# Editing a minibinder against a DUF6699 protein

A tyrosine sits in a loop of the target, just ahead of two aspartates, putting an aromatic ring beside a patch of negative charge. The target is a DUF6699 domain-containing protein from Atheliaceae, and its partner here is an 80-residue minibinder with three helices.

Target sequence: MTEILLNDTLAFTYPVVRKGESCPLIWDLRDPPSSAAQLVPYGQKHSTSFKFLQSQFATSPRVTGLYILCDLLPYPWKISARNQKGVTVGDVLEAIYQVARTPLTTEEWDRLPSKQRQRVNRVFDVRWTNASAPEKERNRGLKRVDCLLQSTRFAGLSMSYDDDFTCILTLSRNLD

Starting binder: MRKEKIKEQFKHRLLRIVSFYIDAGGSDDYEEFSRFVGRLLSRVVEKFRKLLSEDDISEVLRIVYKELKESFEERLKRKN

This is the structural model for those sequences.
């Protein structure tokens, strides 16, 4: 029986608060990870390209499937990264991003409390009015990531104690 | 040592939910607000029942619900 360890680039270690450290990966869930993720190696002040690290395995030993849970989301939308040769760092970030960009359904919207809907709608309004093609973005509608409001900065993953092959996603406020 | 790490993960997950939804707004009626947040907290609590004793769970929940109520009341005062 081998303990599964997360790649250091992804890891959020409890109790991290005492150390004041964050994971070295800089990424906002609103942006595609392939073009927007950056790595700030421990002890360095400047970011380096994420591209060379995205092919590293997400865990040691490697696994063929990981679930990611985000407790902040209003629904338990499943985030699943799968790769028969071993789930990579890139696979994990892409899985998160694909769920984040998924349209929010009318039923899901209607079930949110009214003031929460107002906050989500405000985030959506900022997004489409600032888009390069505003009417096209407006027509795409609400995304699941809009429900995270300003808490869209990747802060790390930790292995769940309660579910096998499952990580808990920690987010922090974005820099906007 | 492992039990303490489990308890810390449990507490961290619950407190982050509380902090987020207090900031998100939601209902000004505490009963309605706490019912919504409580459903989200409950999803985490059920996962930890087989990992932590009822005493440990109760201890953490007391802290979390105290934080929820105090933060809600502080937010409500700012509106008045």
């Amino acid at each position: 029986m081998t303990e599964i360890l997360l790649n250091d680039t992804l890891a959020f270690t409890y109790p991290v608060v005492r150390k004041g450290e964050s994971c070295p990966l800089i990424w906002d869930l609103r942006d595609p990870p392939s073009s927007a993720a950056q790595l700030v190696p421990y002890g360095q002040k400047h970011s380096t390209s994420f591209k060379f690290l995205q092919s590293q395995f997400a865990t040691s030993p490697r696994v063929t499937g990981l679930y990611i849970l985000c407790d902040l989301l209003p629904y338990p939308w499943k985030i699943s990264a799968r790769n028969q040769k071993g789930v990579t760092v890139g696979d994990v970030l892409e899985a998160i991003y694909q769920v984040a960009r998924t349209p929010l359904t009318t039923e899901e919207w209607d079930r949110l409390p009214s003031k929460q809907r107002q906050r989500v709608n405000r985030v959506f309004d900022v997004r489409w009015t600032n888009a390069s093609a505003p009417e096209k973005e407006r027509n795409r509608g609400l995304k699941r990531v809009d429900c995270l409001l300003q808490s869209t900065r990747f802060a790390g993953l930790s292995m769940s104690y309660d579910d096998d092959f499952t990580c808990i996603l920690t987010l922090s406020r974005n820099l906007d | 040592m492992r039990k303490e790490k489990i308890k810390e993960q449990f507490k961290h997950r619950l407190l982050r939910i509380v902090s987020f939804y207090i900031d998100a707004g939601g209902s000004d009626d505490y009963e309605e607000f706490s019912r919504f947040v409580g459903r989200l907290l409950s999803r985490v609590v059920e996962k930890f029942r087989k990992l932590l004793s009822e005493d440990d769970i109760s201890e953490v929940l007391r802290i979390v619900y105290k934080e929820l109520k105090e933060s809600f009341e502080e937010r409500l005062k700012r509106k008045n």

Every structure and binding outcome below comes from computation, not experiment. All edits are to the binder, and each design is compared with the current lead, initially the starting sequence.

## Lys5Trp + Ile17Lys + Lys79Tyr

Q: What do two aromatic rings and a new lysine do?

A: Computed binding goes down sharply. In helix 1, Trp5 lies against the target's Tyr161 as lysine did, and Lys17 keeps isoleucine's contact with the target's Asp71 while adding a backbone hydrogen bond. Tyr79, in helix 3, removes a like-charge encounter with the target's Lys115. These contacts do not explain the drop.

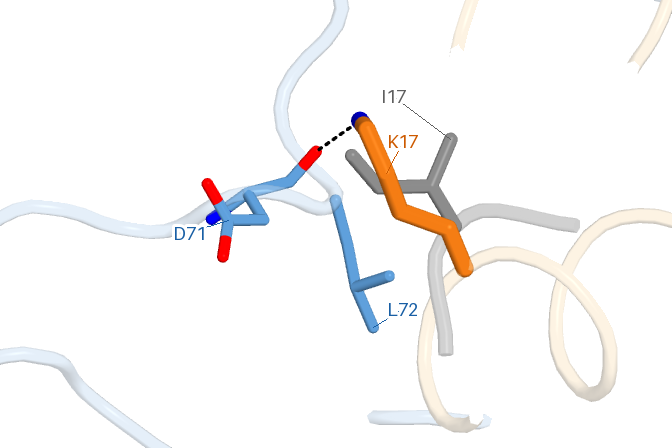
Ile17Lys beside the target's Asp71 and Leu72, with the old side chain gray, the new one orange and target residues blue. These views use one predicted model apiece and draw its polar contacts as dashes; the text goes by what most predictions agree on, which may be fewer bonds.

## Glu8Arg + Arg16Glu + Leu51Ile

Q: How do two charge reversals in helix 1 and an isoleucine in helix 2 fare?

A: The design outperforms the start in silico and becomes the current lead, carrying all three edits forward. Position 8 makes no steady contact either way. Glu16 only grazes the target's Thr170 and Leu171, where arginine packed and hydrogen bonded, and Ile51 keeps leucine's contacts with Tyr161 and Asp162. The binder's Glu32 newly meets the target's Pro113, but no single edit can take the credit.

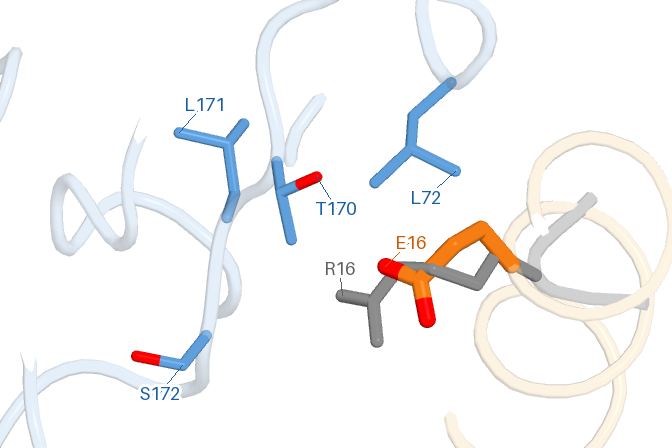
Arg16Glu with the target's Leu72, Thr170, Leu171 and Ser172.

## Phe33Leu

Q: Does this helix 2 position need its ring?

A: Computed binding holds steady, so the current lead stays. Phe33 rests on the target's Arg119, whereas leucine finds no lasting partner, and the binder's Glu32 lets go of the target's Pro113. Both contacts appear dispensable.

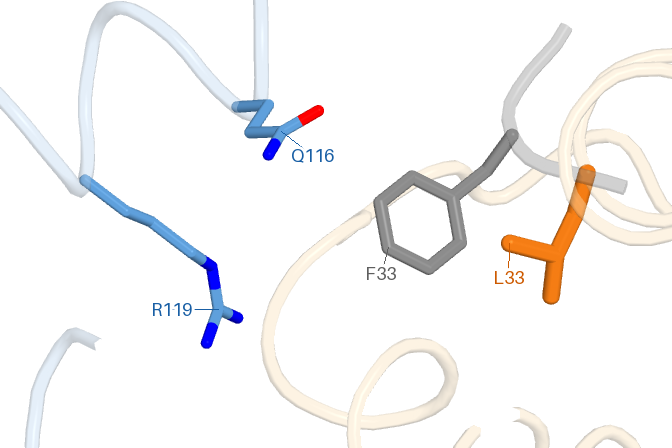
Phe33Leu near the target's Gln116 and Arg119.

## Glu16Ser + Ala24Gln + Phe33Ala

Q: What if two side chains shrink and one grows?

A: The design ties in silico and is set aside. Ser16 only brushes the target's Leu72, and Ala33 leaves Arg119. At the end of helix 1, Gln24 loses alanine's backbone hydrogen bond to that arginine, but the binder's Gly26 forms one, perhaps compensating.

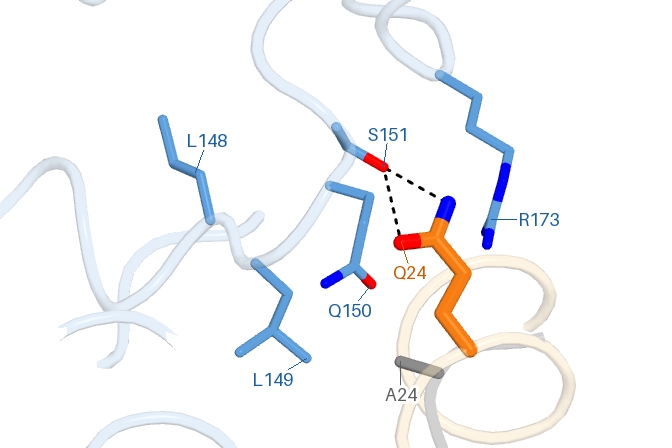
Ala24Gln with the target's Leu148 through Ser151 and Arg173.

## Tyr21Ile + Phe33Tyr + Lys47Asp

Q: What follows from exchanging tyrosines and reversing a helix 2 charge?

A: Computed binding barely moves, and the edits are dropped. Ile21 lacks tyrosine's hydrogen bond to the backbone of the target's Leu72, while Tyr33 still rests on Arg119. Asp47 replaces a salt bridge to the target's Asp163 with like charge beside Asp162 and Asp163. That looks costly, and the contacts leave the tie unexplained.

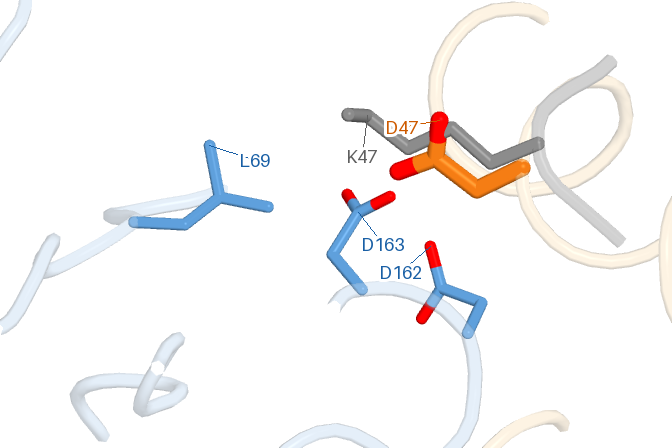
Lys47Asp facing the target's Leu69, Asp162 and Asp163.

## Gln9His + His12Tyr + Arg13Tyr

Q: How does helix 1 take three new rings?

A: The design underperforms in silico by a wide margin. The pose shifts, and His9 bonds to the target's Ser158 and Thr170 instead of the Met159 and Tyr161 backbone. Tyr12 keeps histidine's packing on the target's Phe12 and Tyr14 but loses its hydrogen bond to Thr170. Neutral Tyr13 hydrogen bonds to the target's Asp71 yet cannot replace arginine's salt bridges to Asp71 and Asp162, a plausible cause that this design does not isolate.

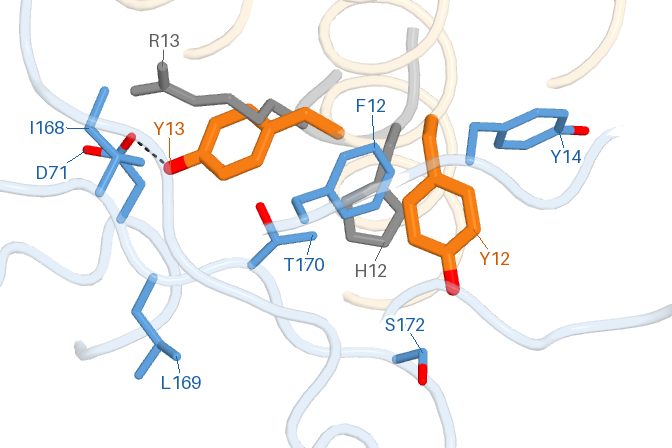
Arg13Tyr and His12Tyr near the target's Phe12, Tyr14, Asp71, Ile168 and Thr170, with the old binder laid onto the new pose.

## His12Ser + Phe36Leu + Arg43Lys

Q: What happens with smaller side chains across helices 1 and 2?

A: Computed binding stays level, leaving the current lead in place. Ser12 retains only the target's Tyr14, Leu36 loses phenylalanine's packing on Pro74 and Pro113, and Lys43 gives up arginine's faint touch on the Leu73 loop. These contacts seem to contribute little.

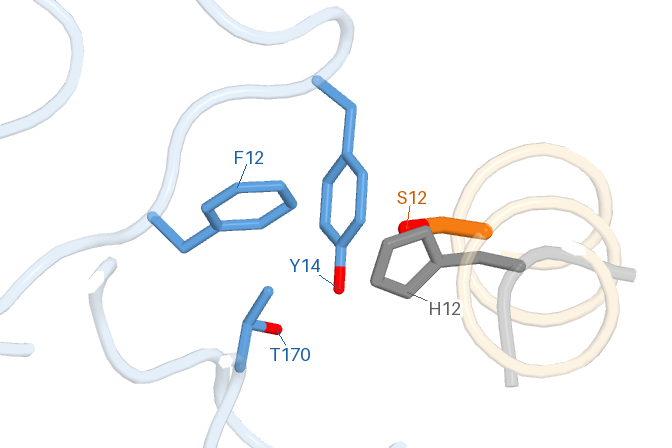
His12Ser with the target's Phe12, Tyr14 and Thr170.

## Arg2Phe + Phe33Met + Lys50Arg

Q: What comes of moving an arginine and a phenylalanine to new positions?

A: The result is a draw in silico, and nothing carries forward. Phe2 lies on the target's Tyr161 as arginine did, while Met33 loses Arg119. In helix 2, Arg50 turns lysine's glancing contact into a salt bridge with the target's Asp163 and a hydrogen bond to the Asp162 backbone. The charges match, without a net gain.

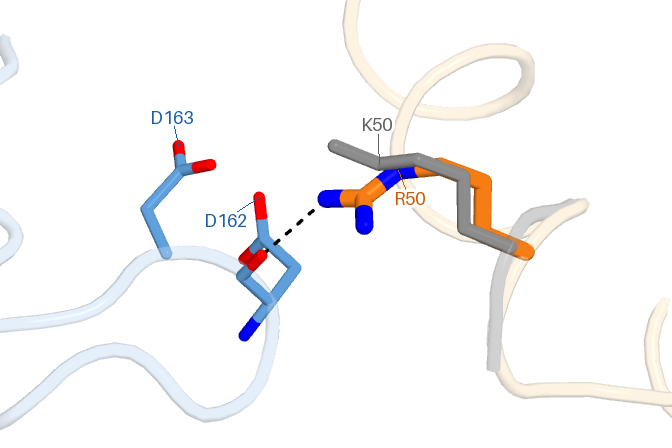
Lys50Arg beside the target's Asp162 and Asp163.

## Gly25Gln

Q: How does a polar side chain do in the loop after helix 1?

A: Computed binding is essentially unchanged, and glycine stays. Both residues merely skim the target's Arg119, so glutamine's amide apparently finds nothing to hold.

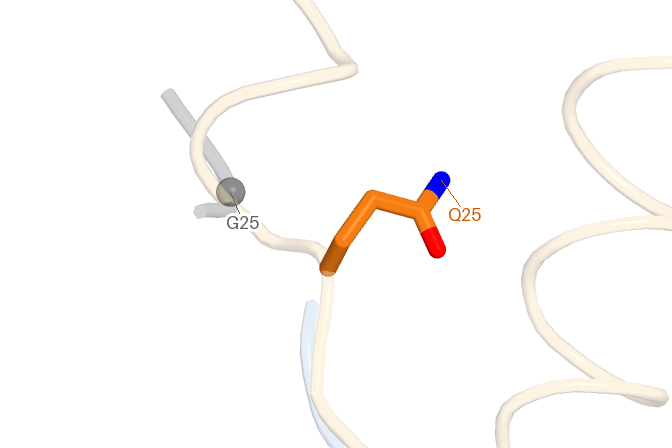
Gly25Gln, with the old binder laid onto the new pose and no target residue close enough to draw.

## Arg2Lys

Q: Does the kind of positive side chain matter at the start of helix 1?

A: The design matches the current lead in silico without replacing it. Lysine loses arginine's packing on the target's Tyr161, while the binder's Asp29 gains a hydrogen bond to the target's Ser114. Other binder residues still cover the tyrosine, which may explain the tolerance.

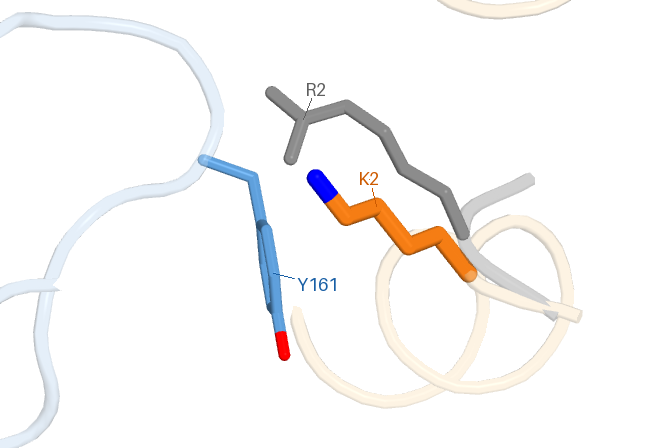
Arg2Lys next to the target's Tyr161.

## Gly25Ala

Q: What does a methyl group do in the loop?

A: Computed binding again stays about the same, so the edit is left behind. Alanine lacks even glycine's faint contact with the target's Arg119, suggesting that position 25 is peripheral.

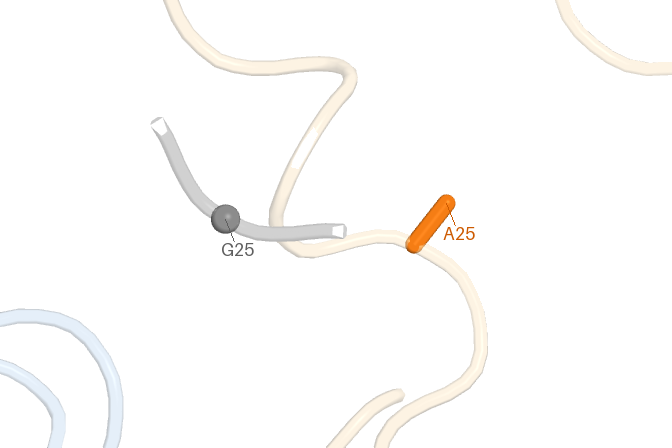
Gly25Ala, with the old binder laid onto the new pose and no target residue within drawing range.

## Gln9Arg

Q: Can arginine stand in for this helix 1 glutamine?

A: It performs about equally in silico and is not kept. Arg9 still lies against the target's Tyr161 but exchanges the backbone hydrogen bonds to Met159 and Tyr161 for one to Ser158. Glutamine's particular bonds therefore look replaceable.

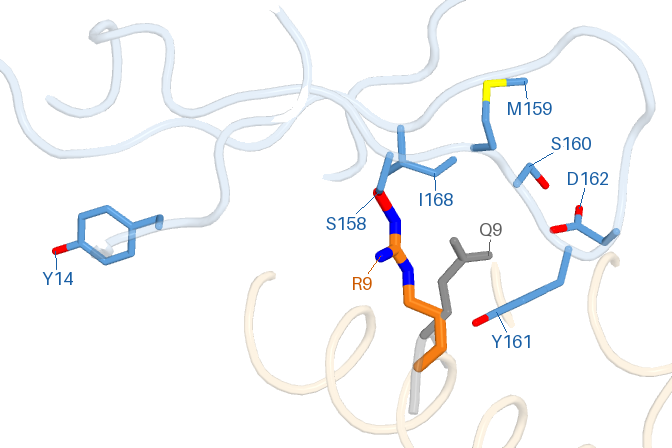
Gln9Arg among the target's Tyr14, Ser158 through Asp162, and Ile168.

## Arg13Val + Phe33Tyr + Val44Ile

Q: What do two branched hydrophobic residues and a tyrosine bring?

A: Computed binding goes down steeply. No reliable pose emerges, so the new contacts are unknown. Phe33Tyr was tolerated in an earlier combination, and Val44 in helix 2 only grazed the target's Asp71. Suspicion falls on Val13, which cannot make arginine's salt bridges to the target's Asp71 and Asp162, though the other edits may contribute.

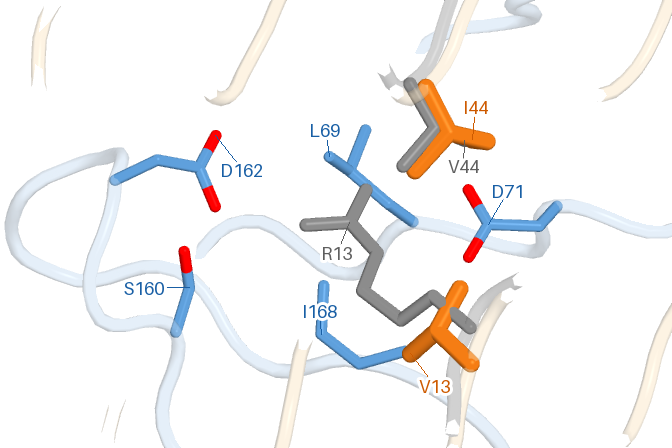
Arg13Val and Val44Ile near the target's Leu69, Asp71, Asp162 and Ile168, with the variant laid onto the earlier pose.

## Ile17Lys + Ala24Asp + Phe48Lys

Q: How do three charges fare in place of nonpolar residues?

A: This design underperforms heavily in silico. Asp24 forms a salt bridge with the target's Arg173, and Lys48 in helix 2 forms one with Asp162, which phenylalanine only brushed. But the pose shifts, Lys17 scarcely reaches the target's Asp71, and the binder's Arg13 loses its bridge to Asp162. Both designs containing Ile17Lys fall far, hinting that lysine fits poorly here, although it is never tested alone.

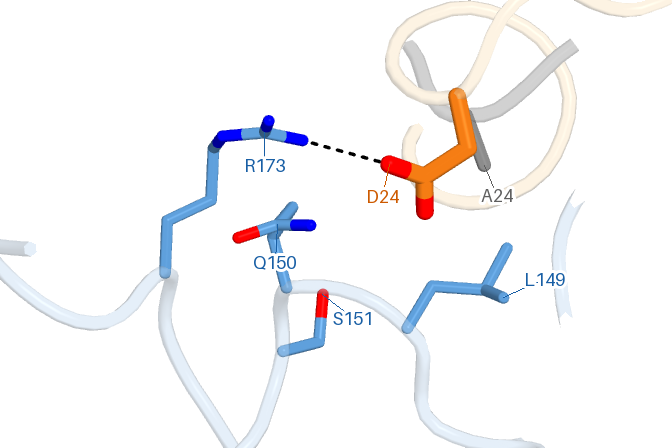
Ala24Asp with the target's Leu149, Gln150, Ser151 and Arg173.

## Gly26Thr

Q: What does threonine do in the loop between helices 1 and 2?

A: Computed binding goes up, and this becomes the current lead. Glycine had no steady contact, whereas Thr26 packs on the target's Pro113 and hydrogen bonds to Gln116, including backbone to backbone. The binder's Asp28 also gains a salt bridge to the target's Lys115. Threonine offers both a methyl and a hydroxyl, which probably suits this partly nonpolar, partly polar spot, and it may steady the loop.

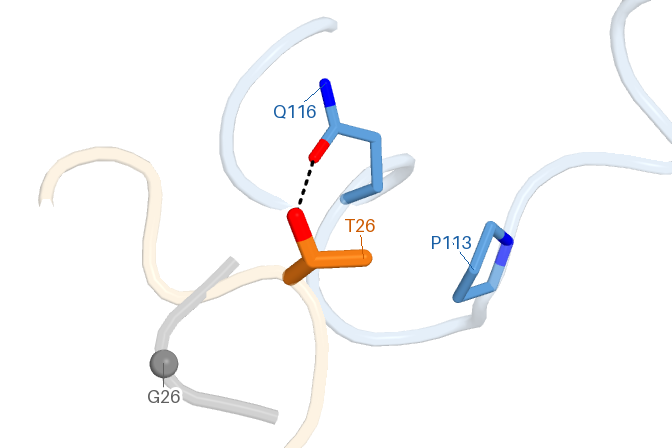
Gly26Thr against the target's Pro113 and Gln116, with the old binder laid onto the new pose.

## The final design

The best design carries Glu8Arg + Arg16Glu + Gly26Thr + Leu51Ile. It far outperforms the start in silico, with a confidently predicted interface.

Final binder: MRKEKIKRQFKHRLLEIVSFYIDAGTSDDYEEFSRFVGRLLSRVVEKFRKILSEDDISEVLRIVYKELKESFEERLKRKN

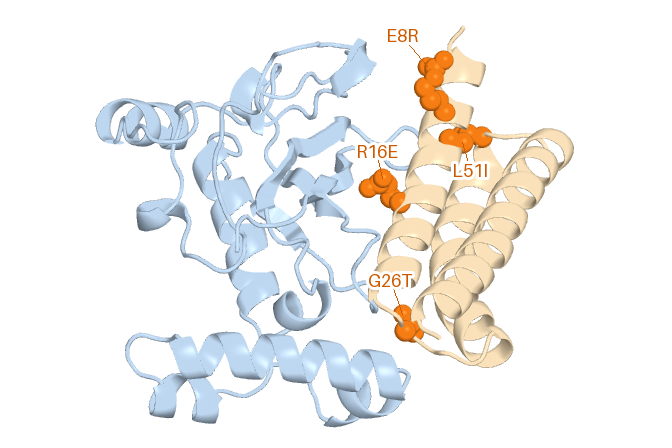
The final complex, with the target pale blue, the binder pale orange and side chains that differ from the start as orange spheres.

## What this target wants

The predictions favor a binder whose helix 1 carries much of the interface. Arg13 supplies positive charge to the target's Asp71 and Asp162, with nonpolar Ile17 alongside. The binder's Phe20, never edited, supplies a ring against the target's Leu72, Leu148 and Leu149, while positions 5, 6, 9 and 51 pack around the target's Tyr161. The clearest single gain is threonine at binder position 26, meeting the target's Pro113 and Gln116.

Binder positions 2, 25 and 33 tolerate varied side chains, and extra salt bridges do not guarantee better computed binding. The predictions argue against removing Arg13 or placing lysine at position 17, though both warnings rest on designs with several edits.